Q: A phenylalanine on one of the target's helices lies in the midst of this site. The target is a polymerase nucleotidyl transferase domain-containing protein from unclassified Methanosarcinales, possibly just one domain of it, and the binder is a nanobody, both numbered sequentially.

Target: MGKERSKLIKSLKEFKDIICQKYDIKEVILFGSQVSGTADEESDVDLIVVGDEFKDKSPLKRPFELYLEWTMDYPVDFLCYTPEEFEEKRNEISIVRHAIHEGIAI

Starting nanobody: QVKLEESGGGLVQAGGSLRLSCAASGRTDGISSEGWFRQTPGKERELVAAISSDGRSTHYADSVKGRFTISRDNAKSTVYLQMNSLKPEDTAVYYCAAIDSRLRRLYWGPGTQVTVSS

Structure prediction before any mutation:
């Protein structure tokens, strides 16, 4: 129960450390089913990744770079934004706005 | 659930051209984007080009802009990389990759060698 979520959070902090060493990343936010505490072993990991690293990078390139660093055995979705884009998304009715209110900063 | 297989690699002289193909098979309806990576010994894989599943968005690494063109044929579930004006620095193993947004996974092909001789 709490062991699995704590293990996931620890692993995500390690992932964040790795990508912050390579890239200019400011925030990683876990959201979705993993946050509700109802996740099981098959539940997806949903991450918002915010950083200046994505400035001048194609939306197509952004998630590929993060997938290269992802070694965990979870299905994962990356929502990649610059800080400016993230601020815009927080002001819209969107999954991002919901994730900001409900998510866990890693 | 998705299998990717590259073809079209080989040996070519500098200034020459090659066309790489990446055939996708299996359950491909969840693919949102595809790309070509390359890797030389001792270096990490680098993204060379990417295309959205609808074909409307593309991306190219600065080192290949103007020389390489990514395209897709949805009827054949195939993505192409047309490589023109090849340089010895383009020598690498080229990998096709696909992001499946439904399954939230990155799939890789086994790779194809491209060797550009001077």
């Amino acid at each position: 129960m709490g062991k699995e979520r704590s293990k996931l959070i620890k692993s995500l902090k390690e992932f964040k450390d790795i990508i912050c060493q390579k890239y200019d990343i400011k925030e990683v936010i876990l959201f979705g089913s993993q946050v509700s505490g109802t996740a099981d072993e098959e539940s997806d990991v949903d991450l918002i990744v915010v950083g200046d690293e994505f400035k001048d990078k194609s939306p197509l390139k952004r998630p590929f770079e993060l997938y290269l660093e992802w070694t965990m055995d979870y299905p994962v979705d990356f929502l990649c934004y610059t800080p400016e884009e993230f601020e815009e998304k927080r002001n819209e009715i969107s999954i991002v706005r919901h994730a900001i209110h409900e998510g866990i900063a890693i | 659930q998705v299998k990717l297989e590259e073809s079209g690699g080989g040996l070519v002289q500098a200034g020459g051209s090659l066309r790489l193909s990446c055939a996708a098979s299996g359950r491909t309806d969840g693919i949102s984007s595809e790309g070509w990576f390359r890797q030389t010994p001792g270096k990490e894989r680098e993204l060379v080009a990417a295309i959205s599943s609808d074909g409307r968005s593309t991306h190219y690494a600065d080192s290949v802009k103007g020389r390489f063109t990514i395209s897709r044929d949805n009827a054949k579930s195939t993505v192409y990389l047309q490589m023109n004006s090849l340089k010895p620095e383009d020598t690498a193993v080229y990998y096709c990759a696909a992001i499946d947004s439904r399954l939230r996974r990155l799939y890789w092909g086994p790779g194809t060698q491209v060797t550009v001789s001077s």

What surrounds that ring?

A: It is target Phe64, in a largely nonpolar patch with Leu60, Pro63, Tyr67 and Leu68. Nearby are the target's acidic Asp44, Asp46 and Asp77. Structures and effects here are all computed, with nothing measured in a lab. Each variant mutates the parent, meaning the best nanobody so far.

Q: What happens with p.Ala50Glu and p.Ala97Trp?

A: The pair is predicted to weaken binding greatly, and no reliable pose emerges. In the parent, Ala50 of CDR2 rests against target Leu60, while Ala97 of CDR3 grazes target Phe64. A charge beside leucine or a bulky indole in alanine's space could each be responsible.

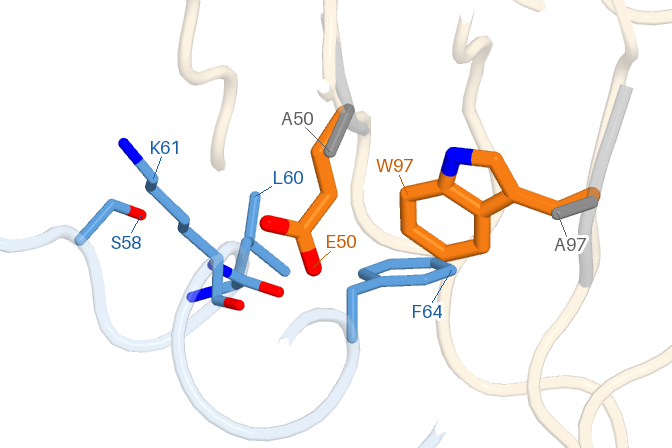
p.Ala50Glu and p.Ala97Trp on the parent's pose near target Leu60 and Phe64, with old side chains gray, new ones orange and target residues blue. Each close-up shows one of several predicted models, with close polar atoms joined by dashes; some don't hold up in repeat predictions, and the text doesn't count them.

Q: And p.Ile51Pro with p.Arg104Ser?

A: They are expected to hurt badly, leaving the placement uncertain. Arg104 in CDR3 forms salt bridges with target Asp44 and Asp46, and its backbone hydrogen-bonds to that of target Val76. Serine cannot supply the charge. Ile51 only brushes target Leu60, but proline might distort CDR2, so either could contribute.

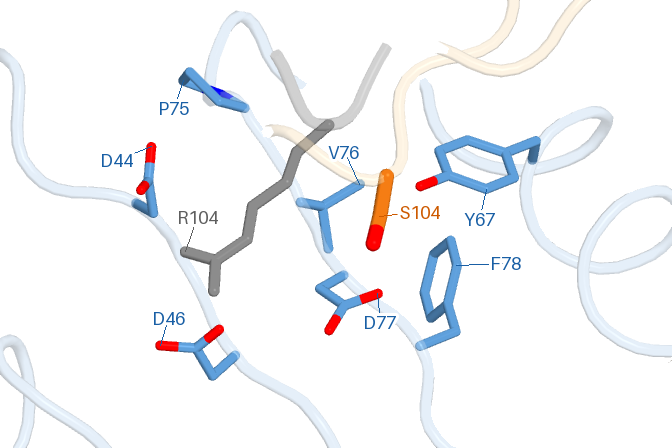
p.Arg104Ser on the parent's pose, with target Asp44, Asp46 and Val76.

Q: How do p.Gly35Phe and p.Leu106Tyr fare?

A: A large destabilization of the complex is predicted, with no dependable pose. Gly35 in CDR1 just reaches target Phe64, and Leu106 in CDR3 lies against target Phe64 and Tyr67. Either new ring may crowd that patch.

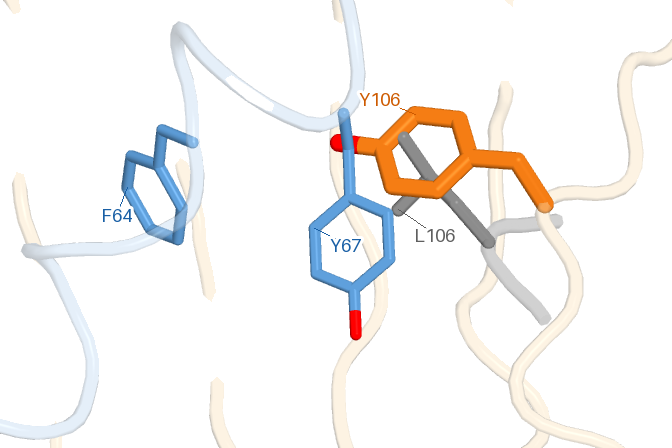
p.Leu106Tyr beside target Phe64 and Tyr67.

Q: What about p.Ser101Arg and p.Arg102Leu?

A: This variant is predicted to strengthen binding and becomes the parent. Neither CDR3 position holds a steady contact beforehand. Arg101 now forms a salt bridge with target Asp77, Leu102 stays clear of the target, and framework Leu47 gains contact with target Phe64. Pairing with the acid is a plausible explanation, though neither mutation is tested alone.

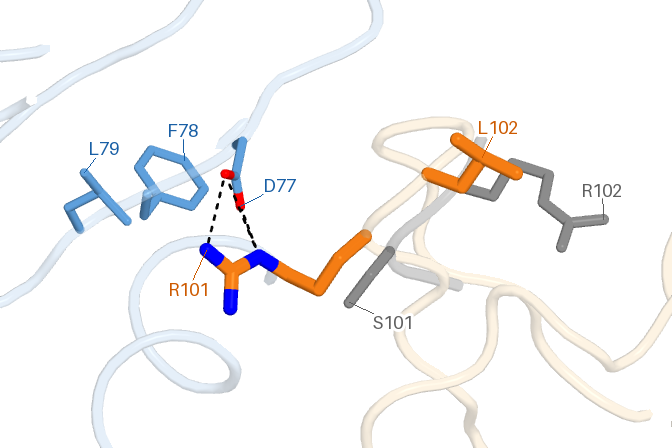
p.Ser101Arg and p.Arg102Leu near target Asp77, Phe78 and Leu79.

Q: What comes of p.His59Asn plus p.Ile99Val?

A: Together they are predicted to be strongly deleterious, and the pose becomes unreliable. His59 in CDR2 covers target Ser58, Leu60 and Lys61, while Ile99 in CDR3 meets target Pro63, Phe64 and Tyr67. Both replacements are smaller and may leave gaps.

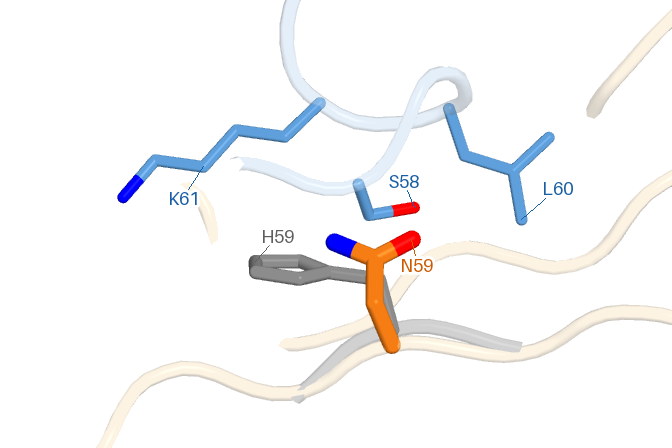
p.His59Asn on the parent's pose, with target Ser58, Leu60 and Lys61.

Q: What does p.Arg56Gly do?

A: It is predicted to be neutral, so the parent stays. This CDR2 position makes no lasting contact as arginine or glycine, which probably explains why losing the charge matters little.

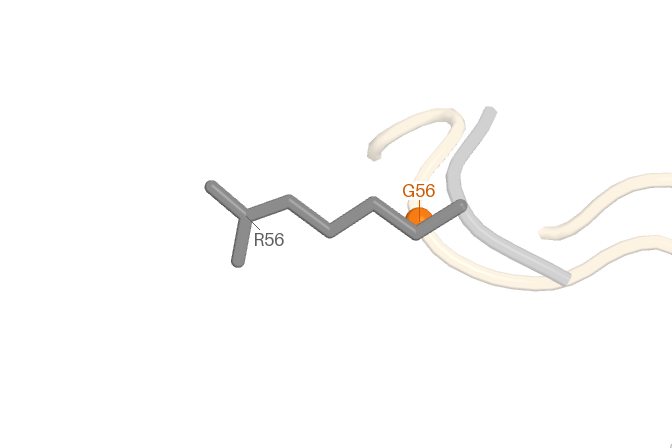
p.Arg56Gly, with no target residue close enough to draw.

Q: And p.Leu106Met?

A: Little change in binding is expected, and the mutation is not kept. Methionine meets target Phe64 and Tyr67 as leucine does, and framework Arg45 picks up target Leu68. A flexible nonpolar chain of similar size seems an adequate substitute.

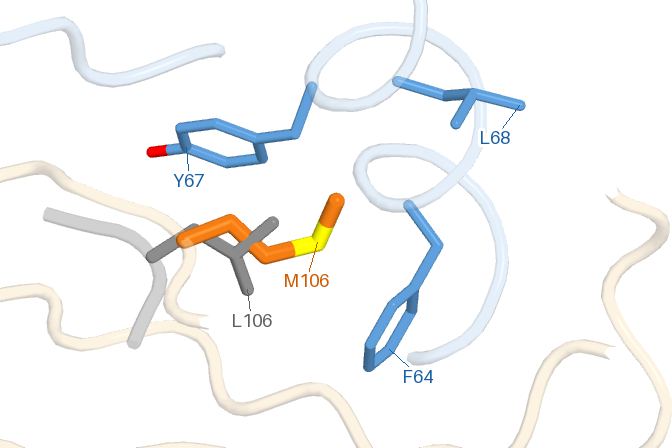
p.Leu106Met with target Phe64, Tyr67 and Leu68.

Q: What about p.Leu106Trp at the same spot?

A: That is predicted to destabilize the complex severely. Tryptophan still touches target Phe64 and Tyr67, but the binder's Leu47 loses Phe64. The large, rigid ring may disturb the surrounding fit, so keeping the same partners is no guarantee.

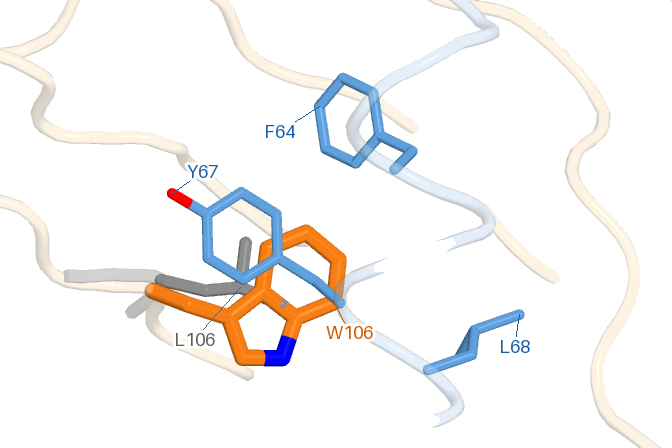
p.Leu106Trp with target Phe64, Tyr67 and Leu68.

Q: How does p.Ser53Gly turn out?

A: The prediction is neutral, and the parent is unchanged. Neither residue at this CDR2 position engages the target steadily. The binder's Leu47 loses target Phe64 here too, so that loss alone probably does not explain the tryptophan result.

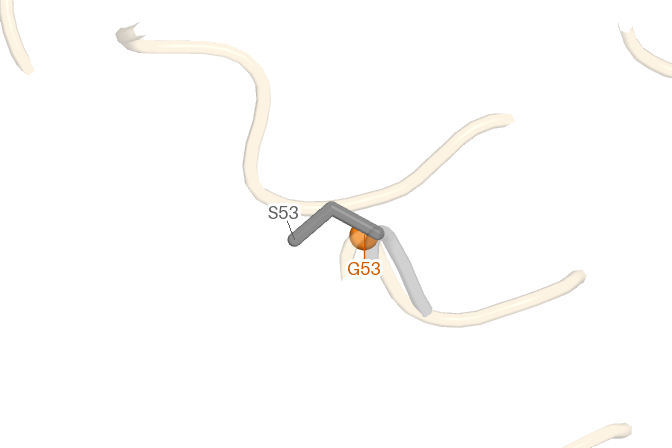
p.Ser53Gly, with no target residue near enough to show.

Q: What is the effect of p.Ser33Glu with p.Gly35Phe?

A: They are expected to hurt a great deal, and no trustworthy pose is found. Ser33 in CDR1 sits against target Phe64, with Gly35 at the ring's fringe. A carboxylate may be poorly solvated there, and a second ring may not fit.

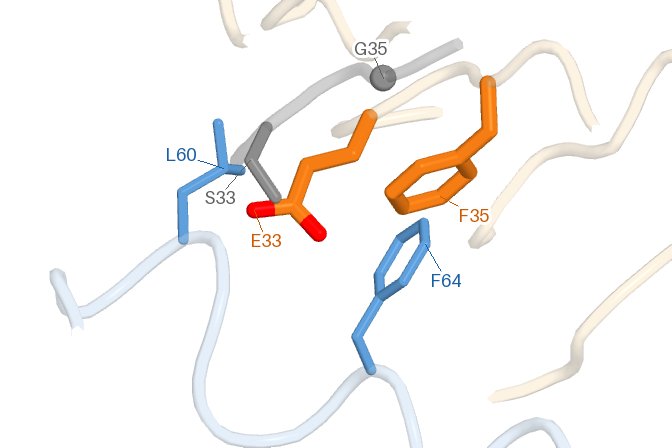
p.Ser33Glu and p.Gly35Phe near target Leu60 and Phe64.

Q: And p.Ser33Thr by itself?

A: It is expected to help, and this variant takes over as parent. Threonine keeps target Phe64 and also reaches target Leu60, suggesting that its extra methyl fills a small nonpolar gap. In the framework, Phe37 loses target Leu68, and Glu44 no longer lies close to the like-charged target Glu69, which may ease repulsion.

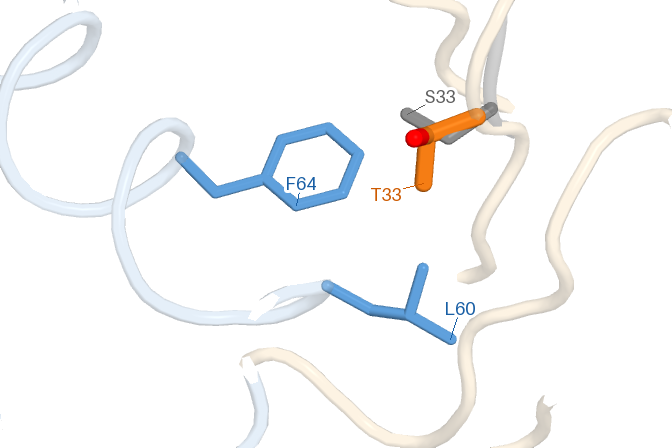
p.Ser33Thr with target Leu60 and Phe64.

Q: What follows from p.Ala50Arg and p.Arg101Ser?

A: Binding is predicted to weaken sharply, without a credible pose. Serine gives up Arg101's salt bridge to target Asp77, along with the arginine's hydrogen bond to the backbone of target Phe78. Meanwhile a long, charged chain replaces Ala50 beside target Leu60. The two effects cannot be separated.

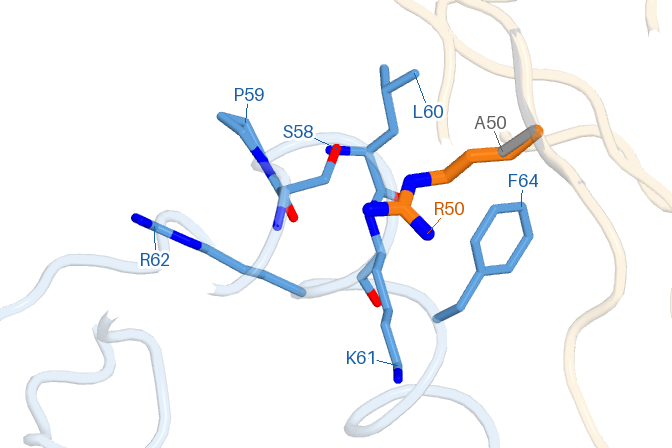
p.Ala50Arg on the parent's pose, with target Leu60, Lys61 and Phe64.

Q: How about p.Arg104His?

A: This single mutation is predicted to be highly deleterious, leaving the docking uncertain. Arginine lies along target Pro75, Val76 and Asp77 while pairing with target Asp44 and Asp46. Histidine is shorter and mostly uncharged at neutral pH, so it probably cannot satisfy those acids.

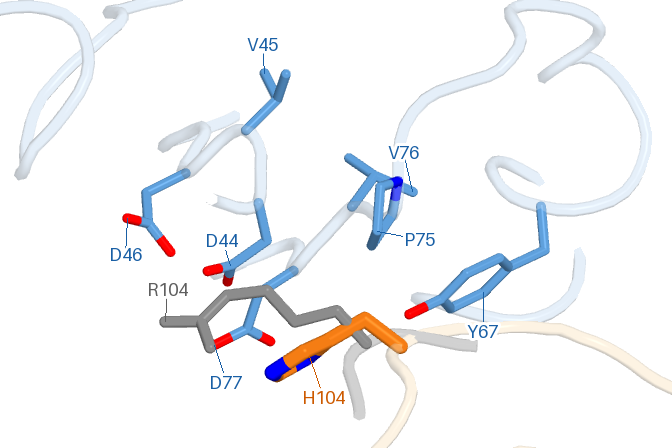
p.Arg104His with target Asp44, Asp46, Val76 and Asp77.

Q: What do p.Ser52Ala and p.Asp100Ser do?

A: They are predicted to be neutral and are not carried forward. Position 52 in CDR2 skims target Leu60 either way, and position 100 in CDR3 has no steady partner before or after. The binder's Ser57 loses target Leu60, apparently at little cost.

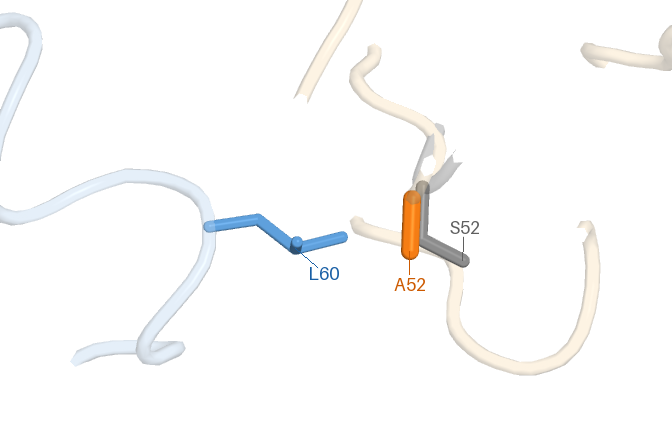
p.Ser52Ala beside target Leu60.

Q: And p.Ser52His with p.Leu106Gly?

A: The complex is predicted to be much less stable, with no clear pose. Glycine removes the side chain that covers target Phe64 and Tyr67, while histidine adds bulk near target Leu60. Lost nonpolar packing is a likely cause, though histidine may share the blame.

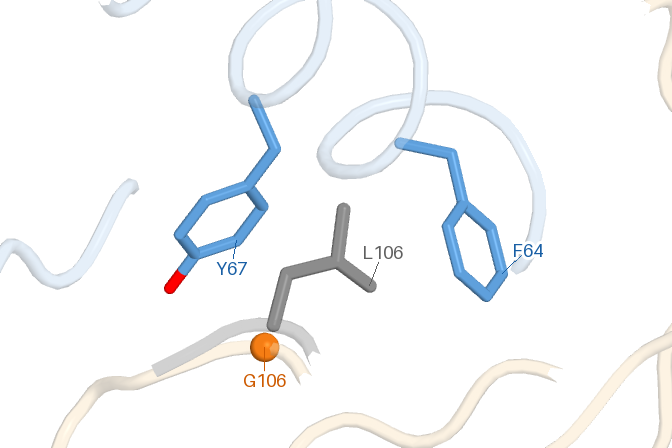
p.Leu106Gly on the parent's pose, with target Phe64 and Tyr67.

Q: What does p.Ala50Val bring?

A: It is expected to hurt substantially. Valine keeps target Leu60 and adds target Phe64, but the binder's His59 loses Leu60 and its Leu47 loses Phe64. Even modest growth here seems to push neighbors off the target, outweighing the new contact.

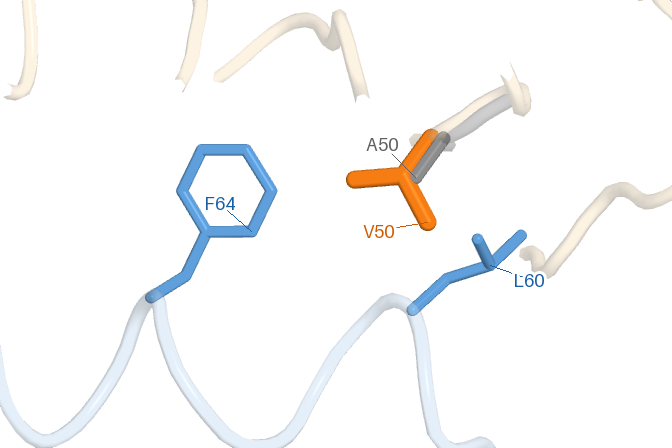
p.Ala50Val with target Leu60 and Phe64.

Q: What about p.Gly35Ile and p.Ala50Ile?

A: A steep drop in binding is predicted, and the pose is unresolved. Branched chains replace small residues facing target Phe64 and Leu60. Crowding at position 50 would match the valine result, while Gly35 is never changed alone, so its role stays uncertain.

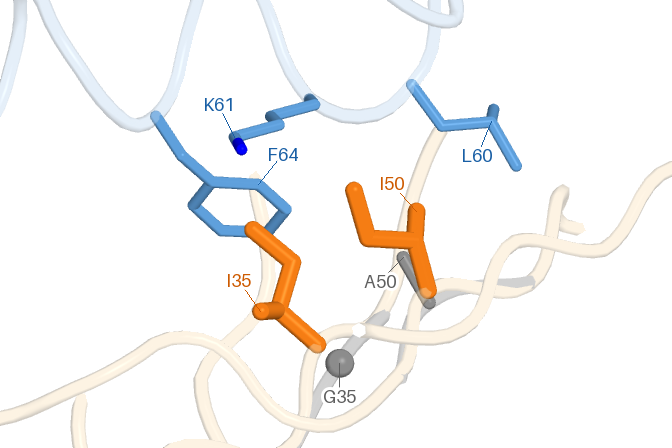
p.Gly35Ile and p.Ala50Ile on the parent's pose, with target Leu60, Lys61 and Phe64.

Q: How does p.Ile99Leu compare with the parent?

A: It is predicted to destabilize the complex markedly. Leucine retains target Phe64 and Tyr67 but misses target Pro63. The binder's Ala50 and His59 lose target Leu60, and His59 also loses target Ser58. Framework Phe37 and Arg45 gain target Leu68, and the binder's Glu44 again approaches target Glu69. Moving the side chain's branch seems to tilt the nanobody away from Leu60.

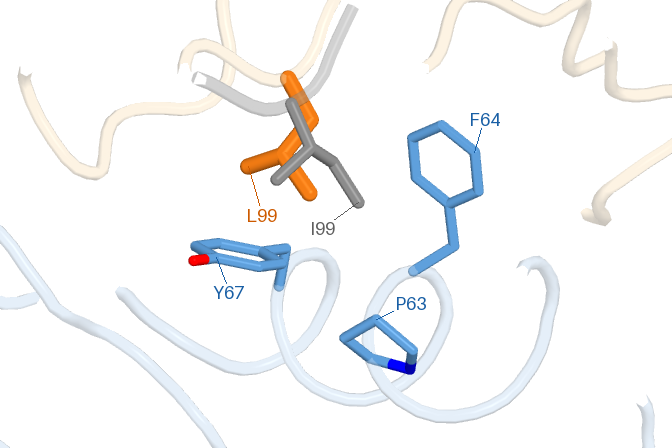
p.Ile99Leu with target Pro63, Phe64 and Tyr67.

Q: And p.Arg105Val with p.Leu106Phe?

A: The combination is predicted to be very deleterious. Valine drops the faint contact that Arg105 in CDR3 makes with target Tyr67 and Val76, while Phe106 keeps target Phe64 and Tyr67. Binder Phe37 regains target Leu68, and binder Glu44 nears target Glu69. Excess ring bulk would agree with the tryptophan result, but removing arginine may also matter.

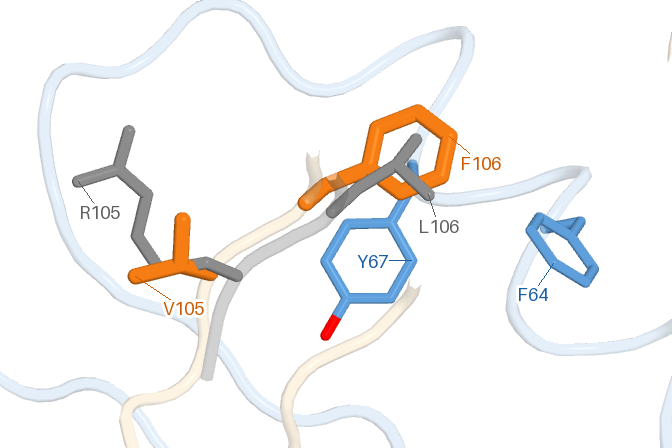
p.Arg105Val and p.Leu106Phe near target Phe64 and Tyr67.

Q: Which design comes out best overall?

A: The one carrying p.Ser33Thr, p.Ser101Arg and p.Arg102Leu. It is predicted to bind far better than the starting nanobody, with moderate confidence in the modelled interface.

Its sequence: QVKLEESGGGLVQAGGSLRLSCAASGRTDGISTEGWFRQTPGKERELVAAISSDGRSTHYADSVKGRFTISRDNAKSTVYLQMNSLKPEDTAVYYCAAIDRLLRRLYWGPGTQVTVSS

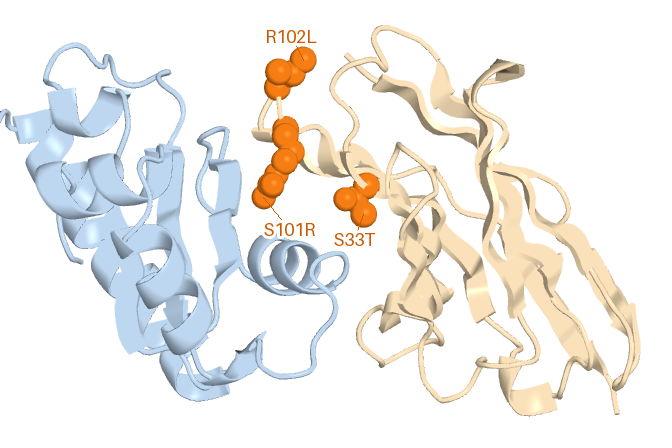
The final complex, with the target pale blue, the binder pale orange and side chains that differ from the start as orange spheres.

Q: What does this target want from a binder?

A: The predictions favor a closely fitted nonpolar surface around target Phe64. On the binder, that means threonine at 33 and alanine at 50 facing target Leu60, isoleucine at 99 reaching target Pro63 and Tyr67, and leucine or methionine at 106. The binder's His59, Phe37, Leu47 and Trp108 complete the cover, though none is mutated alone.

The target's acids call for long, positive side chains: binder Arg104 for target Asp44 and Asp46, and probably binder Arg101 for target Asp77. Binder positions 53, 56 and 100 tolerate the smaller residues tried, without predicted gain.

The predictions argue against enlarging Ala50, placing aromatic rings at 106, or replacing Ile99 or Arg104 even with seemingly similar residues. Bulk at 35 and charge at 33 also look risky, though that evidence comes only from paired mutations.